# Mutations in a minibinder against an ESAT-6-like protein

The target was an ESAT-6-like protein from Streptomycetaceae. Its binding site was an extended, mostly helical surface of aliphatic and aromatic side chains, interspersed with polar and charged ones.

Target sequence: MTSRLKVELTALAELASGLKGSADTLDDLLTRLDTGMKRFENAWEGEARDRFRTVFAQWRQTSADLHRMLDEMHHVTHTAHGNYHAAETANLRIWGGR

Starting binder, 85 residues: EEEEEEEEEEEEEEKEELLEELEEIMKLARELQELHKHLQKIFDKLGGDDDDYKSFFDKKQRRLEEDYREIMSELEKQLKKLKKQ

Computed backbone of the complex, before any changes:
């Protein structure tokens, strides 16, 4: 009983930490790509550049949407871990609790 | 003659800088796409059996893969152009 609860709390903490790390890495990669693209765009011209800008902007926006979802999931997971660790009275359902 | 040689050296330096920047961009894009794939596995665990949630993530993942392929295809074309001359 106690061992199983301890394992579940550990797994939740590891998931929350991983989500935070992934969100930070995603944000870092997006920022570095933006910087690189600005330099590359200045050296490159024509219709290929314009089309590329459009597709890259779409890709980047979808990736940013994913980052927001990651950040949201991290907050939910972190909150759930804290609730399990600190209190037993909250009727919080991680899987159905949207 | 000296001016021509200096101009050729400057053009070669600019080409090398652009090539390095393009290769770095391609490396970063590849790393980001690998992270997208990793995140899909995490989302599958968290989503459970919620069909709307899963459909939403699957749609985002498909878009990421489609755009990634198009981005890399164009970057590879530019890389080949720079290496050829």
């Amino acid at each position: 009983m106690t061992s199983r609860l301890k394992v579940e709390l550990t797994a939740l903490a590891e998931l929350a930490s991983g989500l935070k790390g992934s969100a930070d890495t995603l944000d870092d990669l997006l920022t570095r790509l933006d910087t690189g693209m600005k330099r590359f765009e200045n050296a490159w011209e024509g219709e290929a550049r314009d089309r590329f800008r459009t597709v890259f902007a779409q890709w980047r926006q979808t990736s940013a949407d994913l980052h927001r979802m990651l950040d949201e999931m991290h907050h939910v997971t972190h909150t759930a871990h804290g609730n399990y660790h600190a209190a037993e009275t909250a009727n919080l359902r991680i899987w159905g609790g949207r | 003659e000296e001016e021509e040689e200096e101009e050729e050296e400057e053009e070669e330096e600019e080409k090398e800088e652009l090539l390095e920047e393009l290769e770095e961009i391609m490396k970063l894009a590849r790393e980001l796409q690998e992270l997208h794939k990793h995140l899909q596995k995490i989302f599958d665990k968290l989503g459970g059996d919620d069909d709307d949630y899963k459909s939403f993530f699957d749609k985002k993942q498909r878009r990421l893969e489609e755009d990634y392929r198009e981005i890399m295809s164009e970057l590879e074309k530019q890389l080949k152009k720079l290496k050829k001359q």

Binder helix 1 ran from the region of target Phe40 toward target Met73, and helix 2 returned past target Trp59 toward Trp44. Each variant carried one mutation and was compared with the baseline, the best design up to that point. All structures and outcomes described here were computational predictions, with no experimental verification.

## Around target Arg39 and Trp44

The p.Glu21Ala variant, in helix 1, was predicted to bind far worse than the starting design. Binder Glu21 had lain against target Arg39 and formed a salt bridge with it, whereas alanine made no consistent contact. The hydrogen bond from binder His36 to target Ser63 also disappeared, so the cost may have extended beyond the lost charge pair.

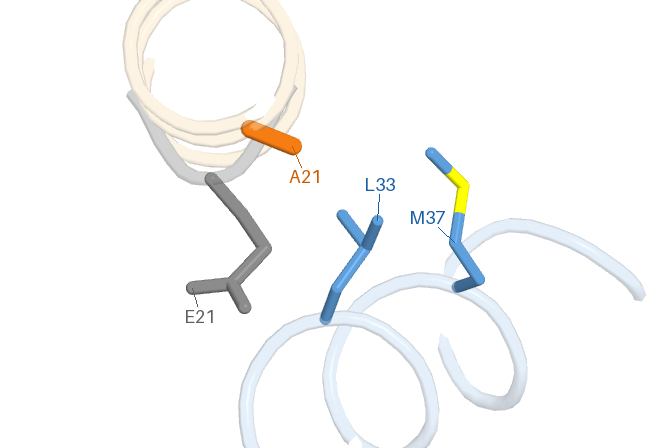
The p.Glu21Ala site with the old binder overlaid on the new pose, showing the old side chain in gray, the new in orange, and target Leu33 and Met37 in blue. The close-ups each come from a single predicted structure, whose polar contacts are dashed; a bond that most other predictions lack is treated as absent in the text.

With p.Glu21Trp, computed binding also went down sharply. The indole reached target Gly36 and Phe40, and binder Glu17 took over the salt bridge to target Arg39, but binder Leu22 and Ile25 lost packing. The ring seemed to gain its contacts at its neighbors' expense.

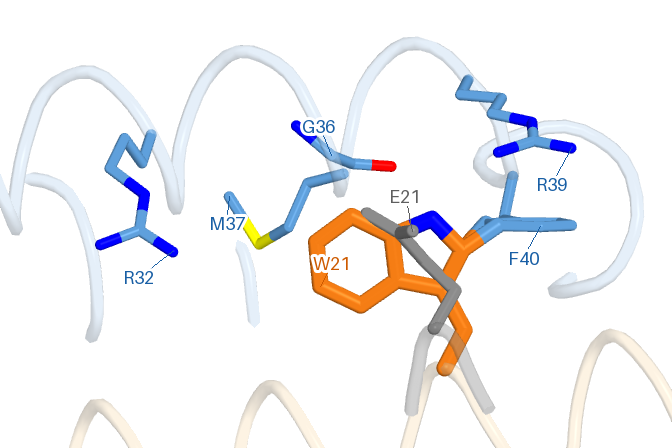
The p.Glu21Trp site with target Arg32, Gly36, Met37, Arg39 and Phe40.

Near the end of helix 2, p.Gln78Trp underperformed the baseline in silico. Glutamine had rested against target Phe40 and Trp44; tryptophan kept Trp44 but exchanged Phe40 for Ala43. Binder Leu18 and Ile25 lost target Ala43 and Phe40, respectively, suggesting that the ring disturbed helix 1.

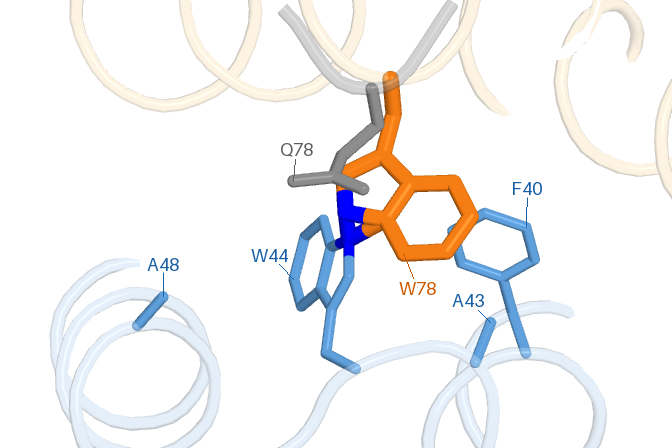
The p.Gln78Trp site with target Phe40, Ala43, Trp44 and Ala48.

## Along the target helix from Phe52 to Met73

Computed binding was essentially unchanged by p.Ala29Ser in helix 1. Alanine had only grazed target Leu33 and Trp59, and serine sat more closely against Trp59. A small hydroxyl group appeared tolerable, but the mutation was not retained.

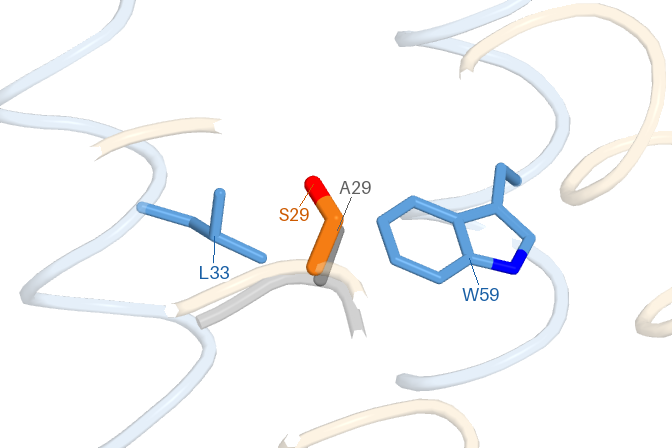
The p.Ala29Ser site with target Leu33 and Trp59.

The helix 2 variant p.Tyr53Phe was predicted to bind worse. Tyrosine had no persistent target contact, and phenylalanine merely brushed target Met73. Farther along, binder Leu64 and Tyr68 lost interactions with target Trp59. The local contacts did not explain why removing a hydroxyl mattered.

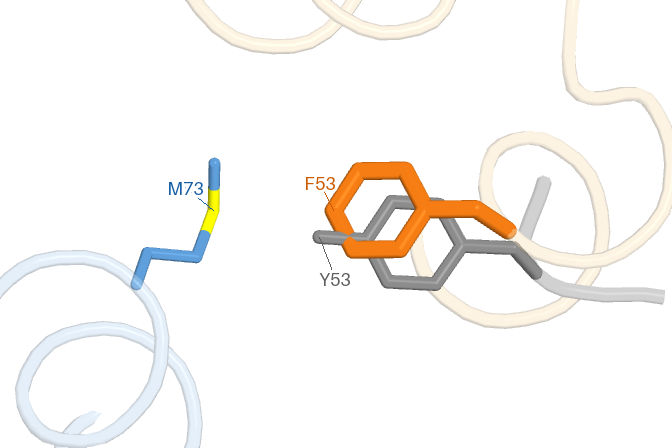
The p.Tyr53Phe site with target Met73.

A charge reversal in helix 2, p.Arg63Glu, performed on a par with the baseline in silico. Arginine had leaned on target Thr62, which glutamate only skimmed. Neither that contact nor the positive charge seemed to contribute much.

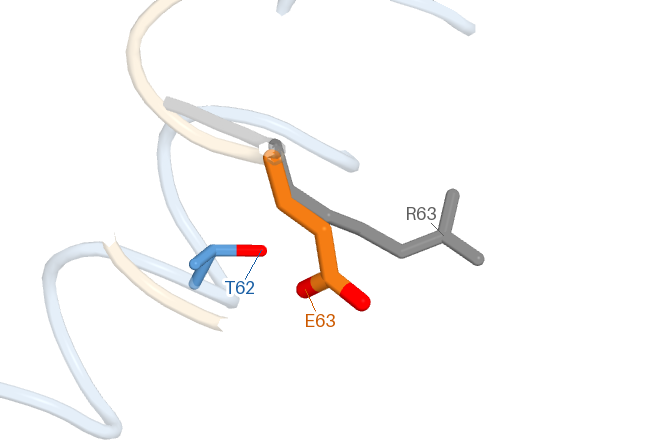
The p.Arg63Glu site with target Thr62.

After p.Leu75Trp, also in helix 2, computed binding went down steeply. Leucine had contacted target Phe52, but the variant could not be placed reliably on the target. The indole may have been too large for this aromatic neighborhood, although no dependable contacts were available to show it.

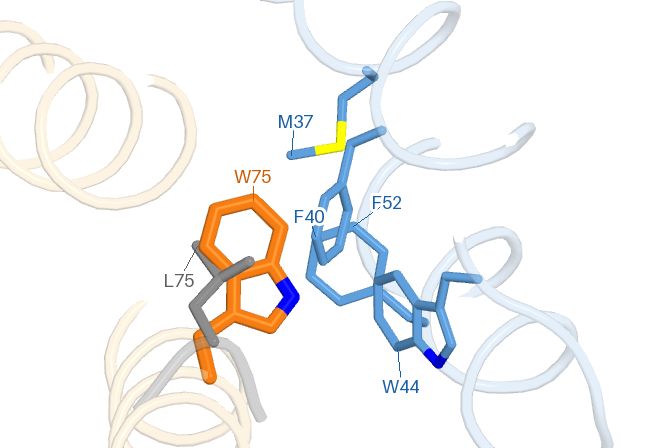
The p.Leu75Trp variant overlaid on the earlier pose, with target Met37, Phe40, Trp44 and Phe52.

The p.Ala29Asp variant was predicted to bind far worse. Its position on the target was also uncertain. Alanine had sat near target Leu33 and Trp59, and because serine was tolerated there, the likely difficulty was burying a charge between nonpolar side chains.

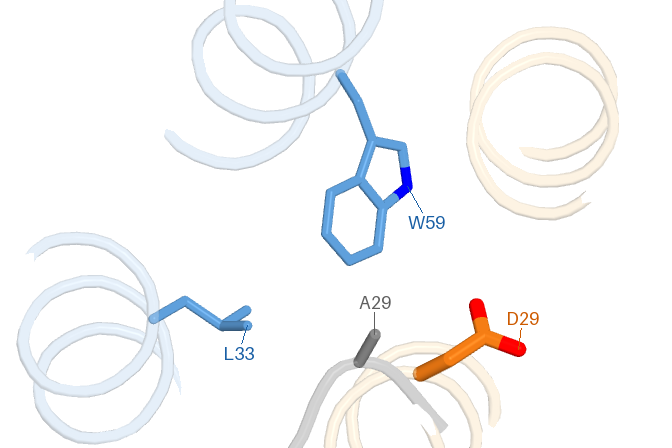
The p.Ala29Asp variant overlaid on the earlier pose, with target Leu33 and Trp59.

## The binder loop and the surface near target Thr62

In the loop between the binder helices, p.Leu46Trp outperformed the starting design in silico and became the baseline. Leucine had touched target Leu15, Leu19 and Met73; tryptophan lay against Leu15 and Met73. Binder Phe56 gained contact with target Asp65 and Leu66, while binder Lys60 lost its salt bridge to Asp65. The broad indole may have covered this hydrophobic patch more fully, with the loop giving it room.

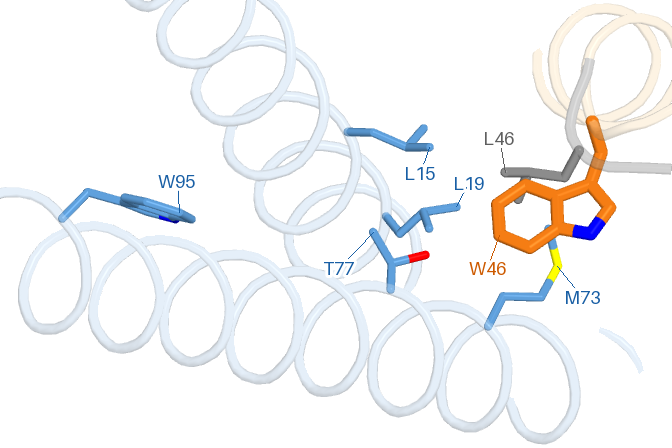
The p.Leu46Trp site with target Leu15, Leu19, Met73, Thr77 and Trp95.

On the new baseline, p.Arg63Leu left computed binding about level. Arginine and leucine each made only glancing contact with target Thr62, and the return of the salt bridge between binder Lys60 and target Asp65 brought no net benefit. Position 63 again appeared permissive, and arginine was kept.

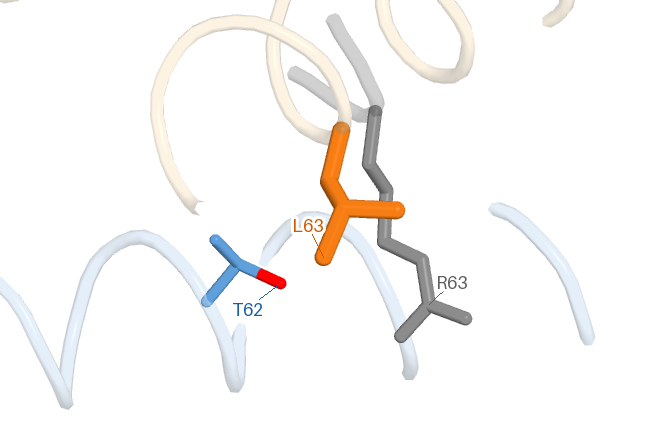
The p.Arg63Leu site with target Thr62.

One residue along, p.Leu64Asn underperformed by a wide margin in silico. Leucine had been seated against target Thr62, whereas asparagine only loosely approached Trp59, Thr62 and Ser63. Binder Leu32 and His36 also lost some packing. A shorter, polar amide probably could not support the middle of the interface as leucine had.

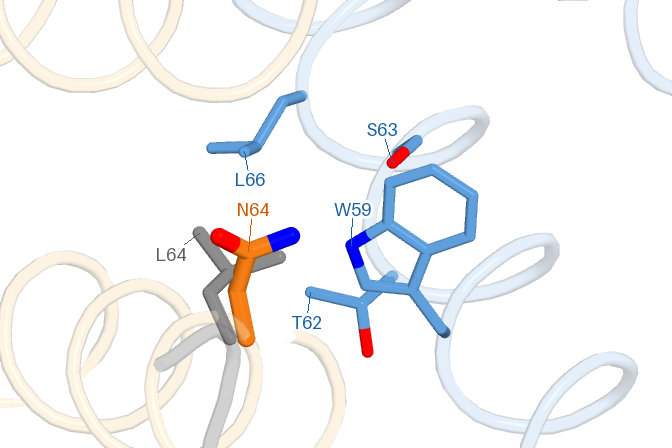
The p.Leu64Asn site with target Trp59, Thr62, Ser63 and Leu66.

## Around target Phe40 and Phe52

The helix 1 variant p.Leu18His was predicted to bind about as well as the baseline. A faint contact with target Ala43 gave way to an equally faint one with Phe40, as might be expected at a peripheral position.

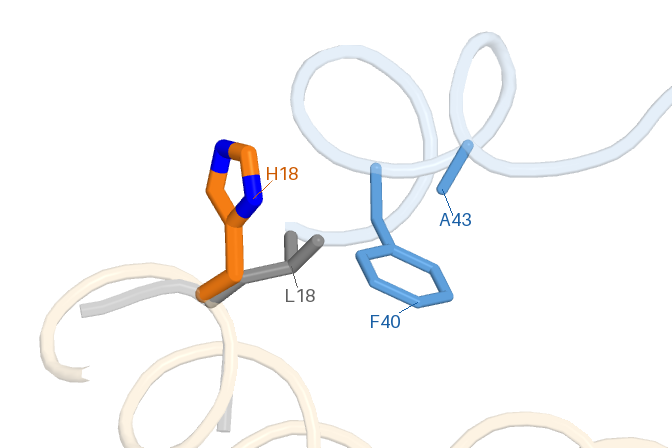
The p.Leu18His site with target Phe40 and Ala43.

Computed binding went down markedly with p.Gln78Phe. Phenylalanine kept glutamine's contact with target Trp44 but lost Phe40, and the salt bridge between binder Glu21 and target Arg39 disappeared. As with tryptophan, an aromatic ring here seemed to unsettle the adjacent helix.

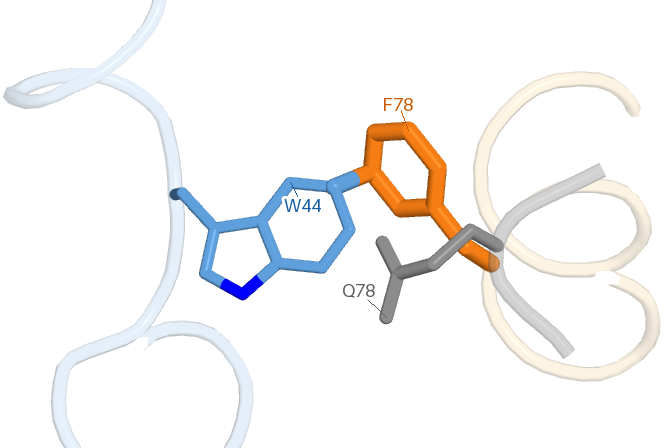
The p.Gln78Phe site with target Trp44, the old binder overlaid on the new pose.

The p.Glu21Val variant greatly underperformed in silico. Valine touched target Arg39 but could not replace the salt bridge, which again passed to binder Glu17. Small, branched and aromatic replacements had all fared poorly, suggesting a preference for glutamate's charge and reach that Glu17 could not satisfy from a turn away.

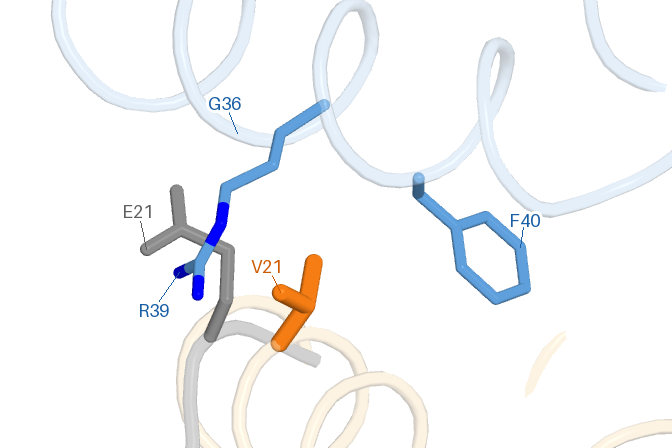
The p.Glu21Val site with target Gly36, Arg39 and Phe40.

With p.Ile71Tyr in helix 2, the binder was predicted to bind far worse. Isoleucine had nestled among target Phe52, Val55, Phe56 and Trp59. Tyrosine kept only Val55 and Trp59, and the binder shifted on the target. The long, polar-tipped ring probably did not fit, and a new salt bridge from binder Glu74 to target Arg51 did not compensate.

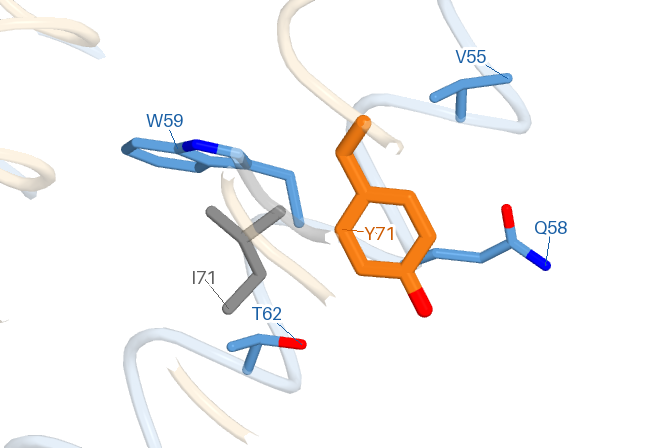
The p.Ile71Tyr site with target Val55, Gln58, Trp59 and Thr62, the old binder overlaid on the new pose.

With p.Ile25Phe in helix 1, computed binding went up, and the mutation joined Trp46 in the baseline. Phenylalanine preserved isoleucine's contacts with target Gly36, Met37 and Phe40 and extended to Leu33, Phe52 and Phe56. Binder Leu75 meanwhile exchanged target Met37 for Phe40. The ring apparently filled hydrophobic space between the target helices that isoleucine could not reach.

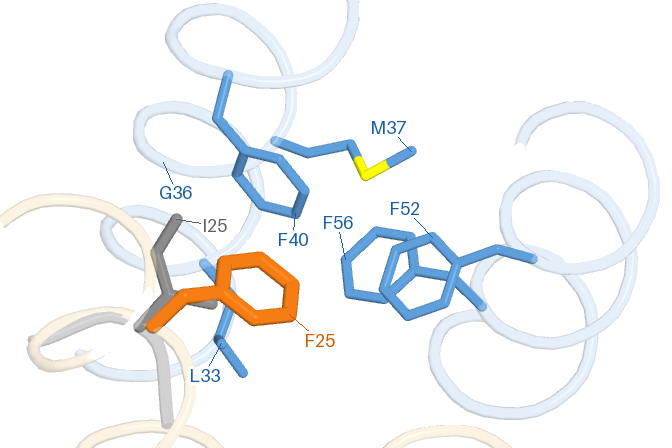
The p.Ile25Phe site with target Leu33, Gly36, Met37, Phe40, Phe52 and Phe56.

## The Met73 and Trp44 ends of the target site

Against this baseline, p.Phe57Tyr in helix 2 underperformed in silico. Tyrosine retained the contact with target Leu66 and added Met69, but binder Gln33 lost its hydrogen bond to target Trp59, and binder His36 and Phe56 lost packing. The hydroxyl may have been awkward to accommodate on this nonpolar surface.

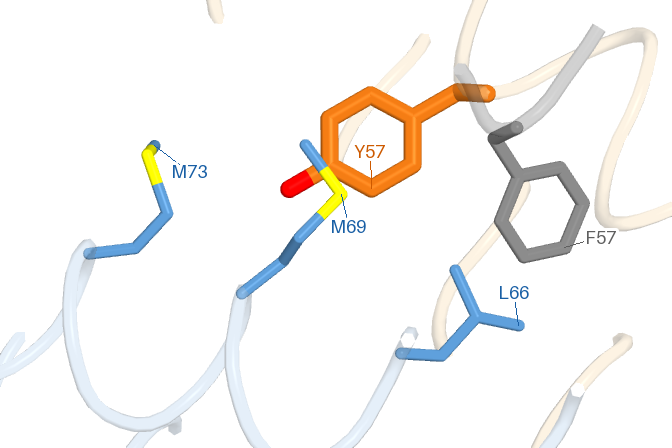
The p.Phe57Tyr site with target Leu66, Met69 and Met73.

Late in helix 1, p.Phe43Trp gave a variant predicted to bind much worse. Phenylalanine had engaged target Leu66, Met69, Leu70 and Met73, of which tryptophan kept only Met73. Binder Trp46 also lost the contact with target Leu19 that it made in this baseline. The larger ring probably could not enter the space phenylalanine had occupied.

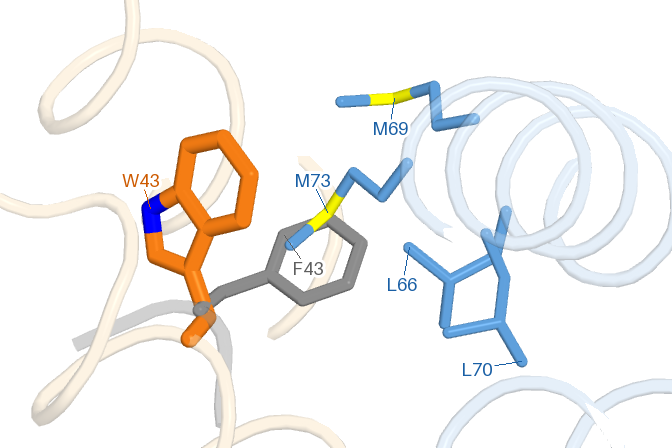
The p.Phe43Trp site with target Leu66, Met69, Leu70 and Met73.

The p.Gln78Leu mutation made little difference to computed binding and was not carried forward. Leucine maintained the contact with target Trp44 and added Ala43, which binder Leu18 gave up. This suggested that aromatic bulk, more than loss of the amide, had penalized the earlier variants here, although their baselines differed.

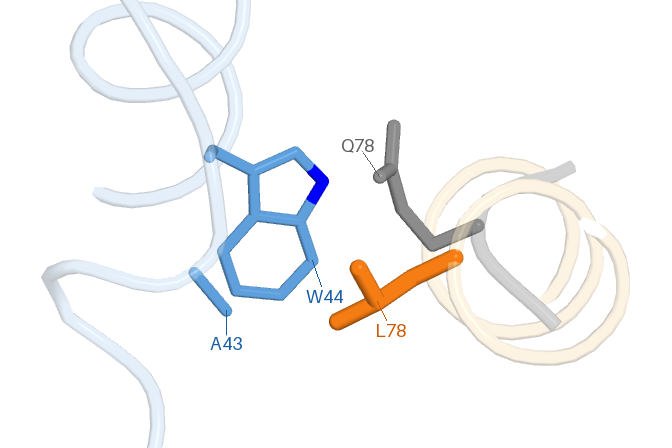
The p.Gln78Leu site with target Ala43 and Trp44.

## The interface as a whole

The best design combined p.Leu46Trp and p.Ile25Phe. It was predicted to bind far better than the starting design, with a confidently modelled interface.

Final binder sequence: EEEEEEEEEEEEEEKEELLEELEEFMKLARELQELHKHLQKIFDKWGGDDDDYKSFFDKKQRRLEEDYREIMSELEKQLKKLKKQ

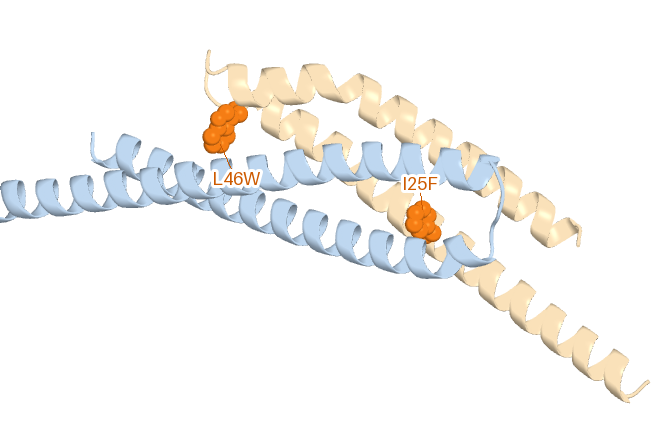
The final complex, with the target in pale blue, the binder in pale orange and the side chains from p.Ile25Phe and p.Leu46Trp as orange spheres.

The predictions favored a long hydrophobic face with side chains matched to the space available. Added aromatic bulk helped at binder position 25, where phenylalanine reached target Phe40, Phe52 and Phe56, and at loop position 46, where tryptophan covered target Leu15, Leu19 and Met73. Binder Phe43, Phe57, Leu64, Ile71 and Leu75 were each preferred to the larger or more polar replacement tried. Binder Leu28, Leu32, Leu35 and Leu39 also lined the interface but were not varied.

Among polar residues, the predictions favored keeping binder Tyr53, along with glutamate at position 21 beside target Arg39, although the final model showed that pair in contact without a salt bridge. Position 29 suited a small, uncharged side chain, position 78 accepted glutamine or leucine, and positions 18 and 63 tolerated the changes tried. The predictions argued against nonpolar residues at binder position 21, aspartate at 29, added polarity at 57 or 64, oversized rings at 43, 71 or 75, and aromatic side chains at 78.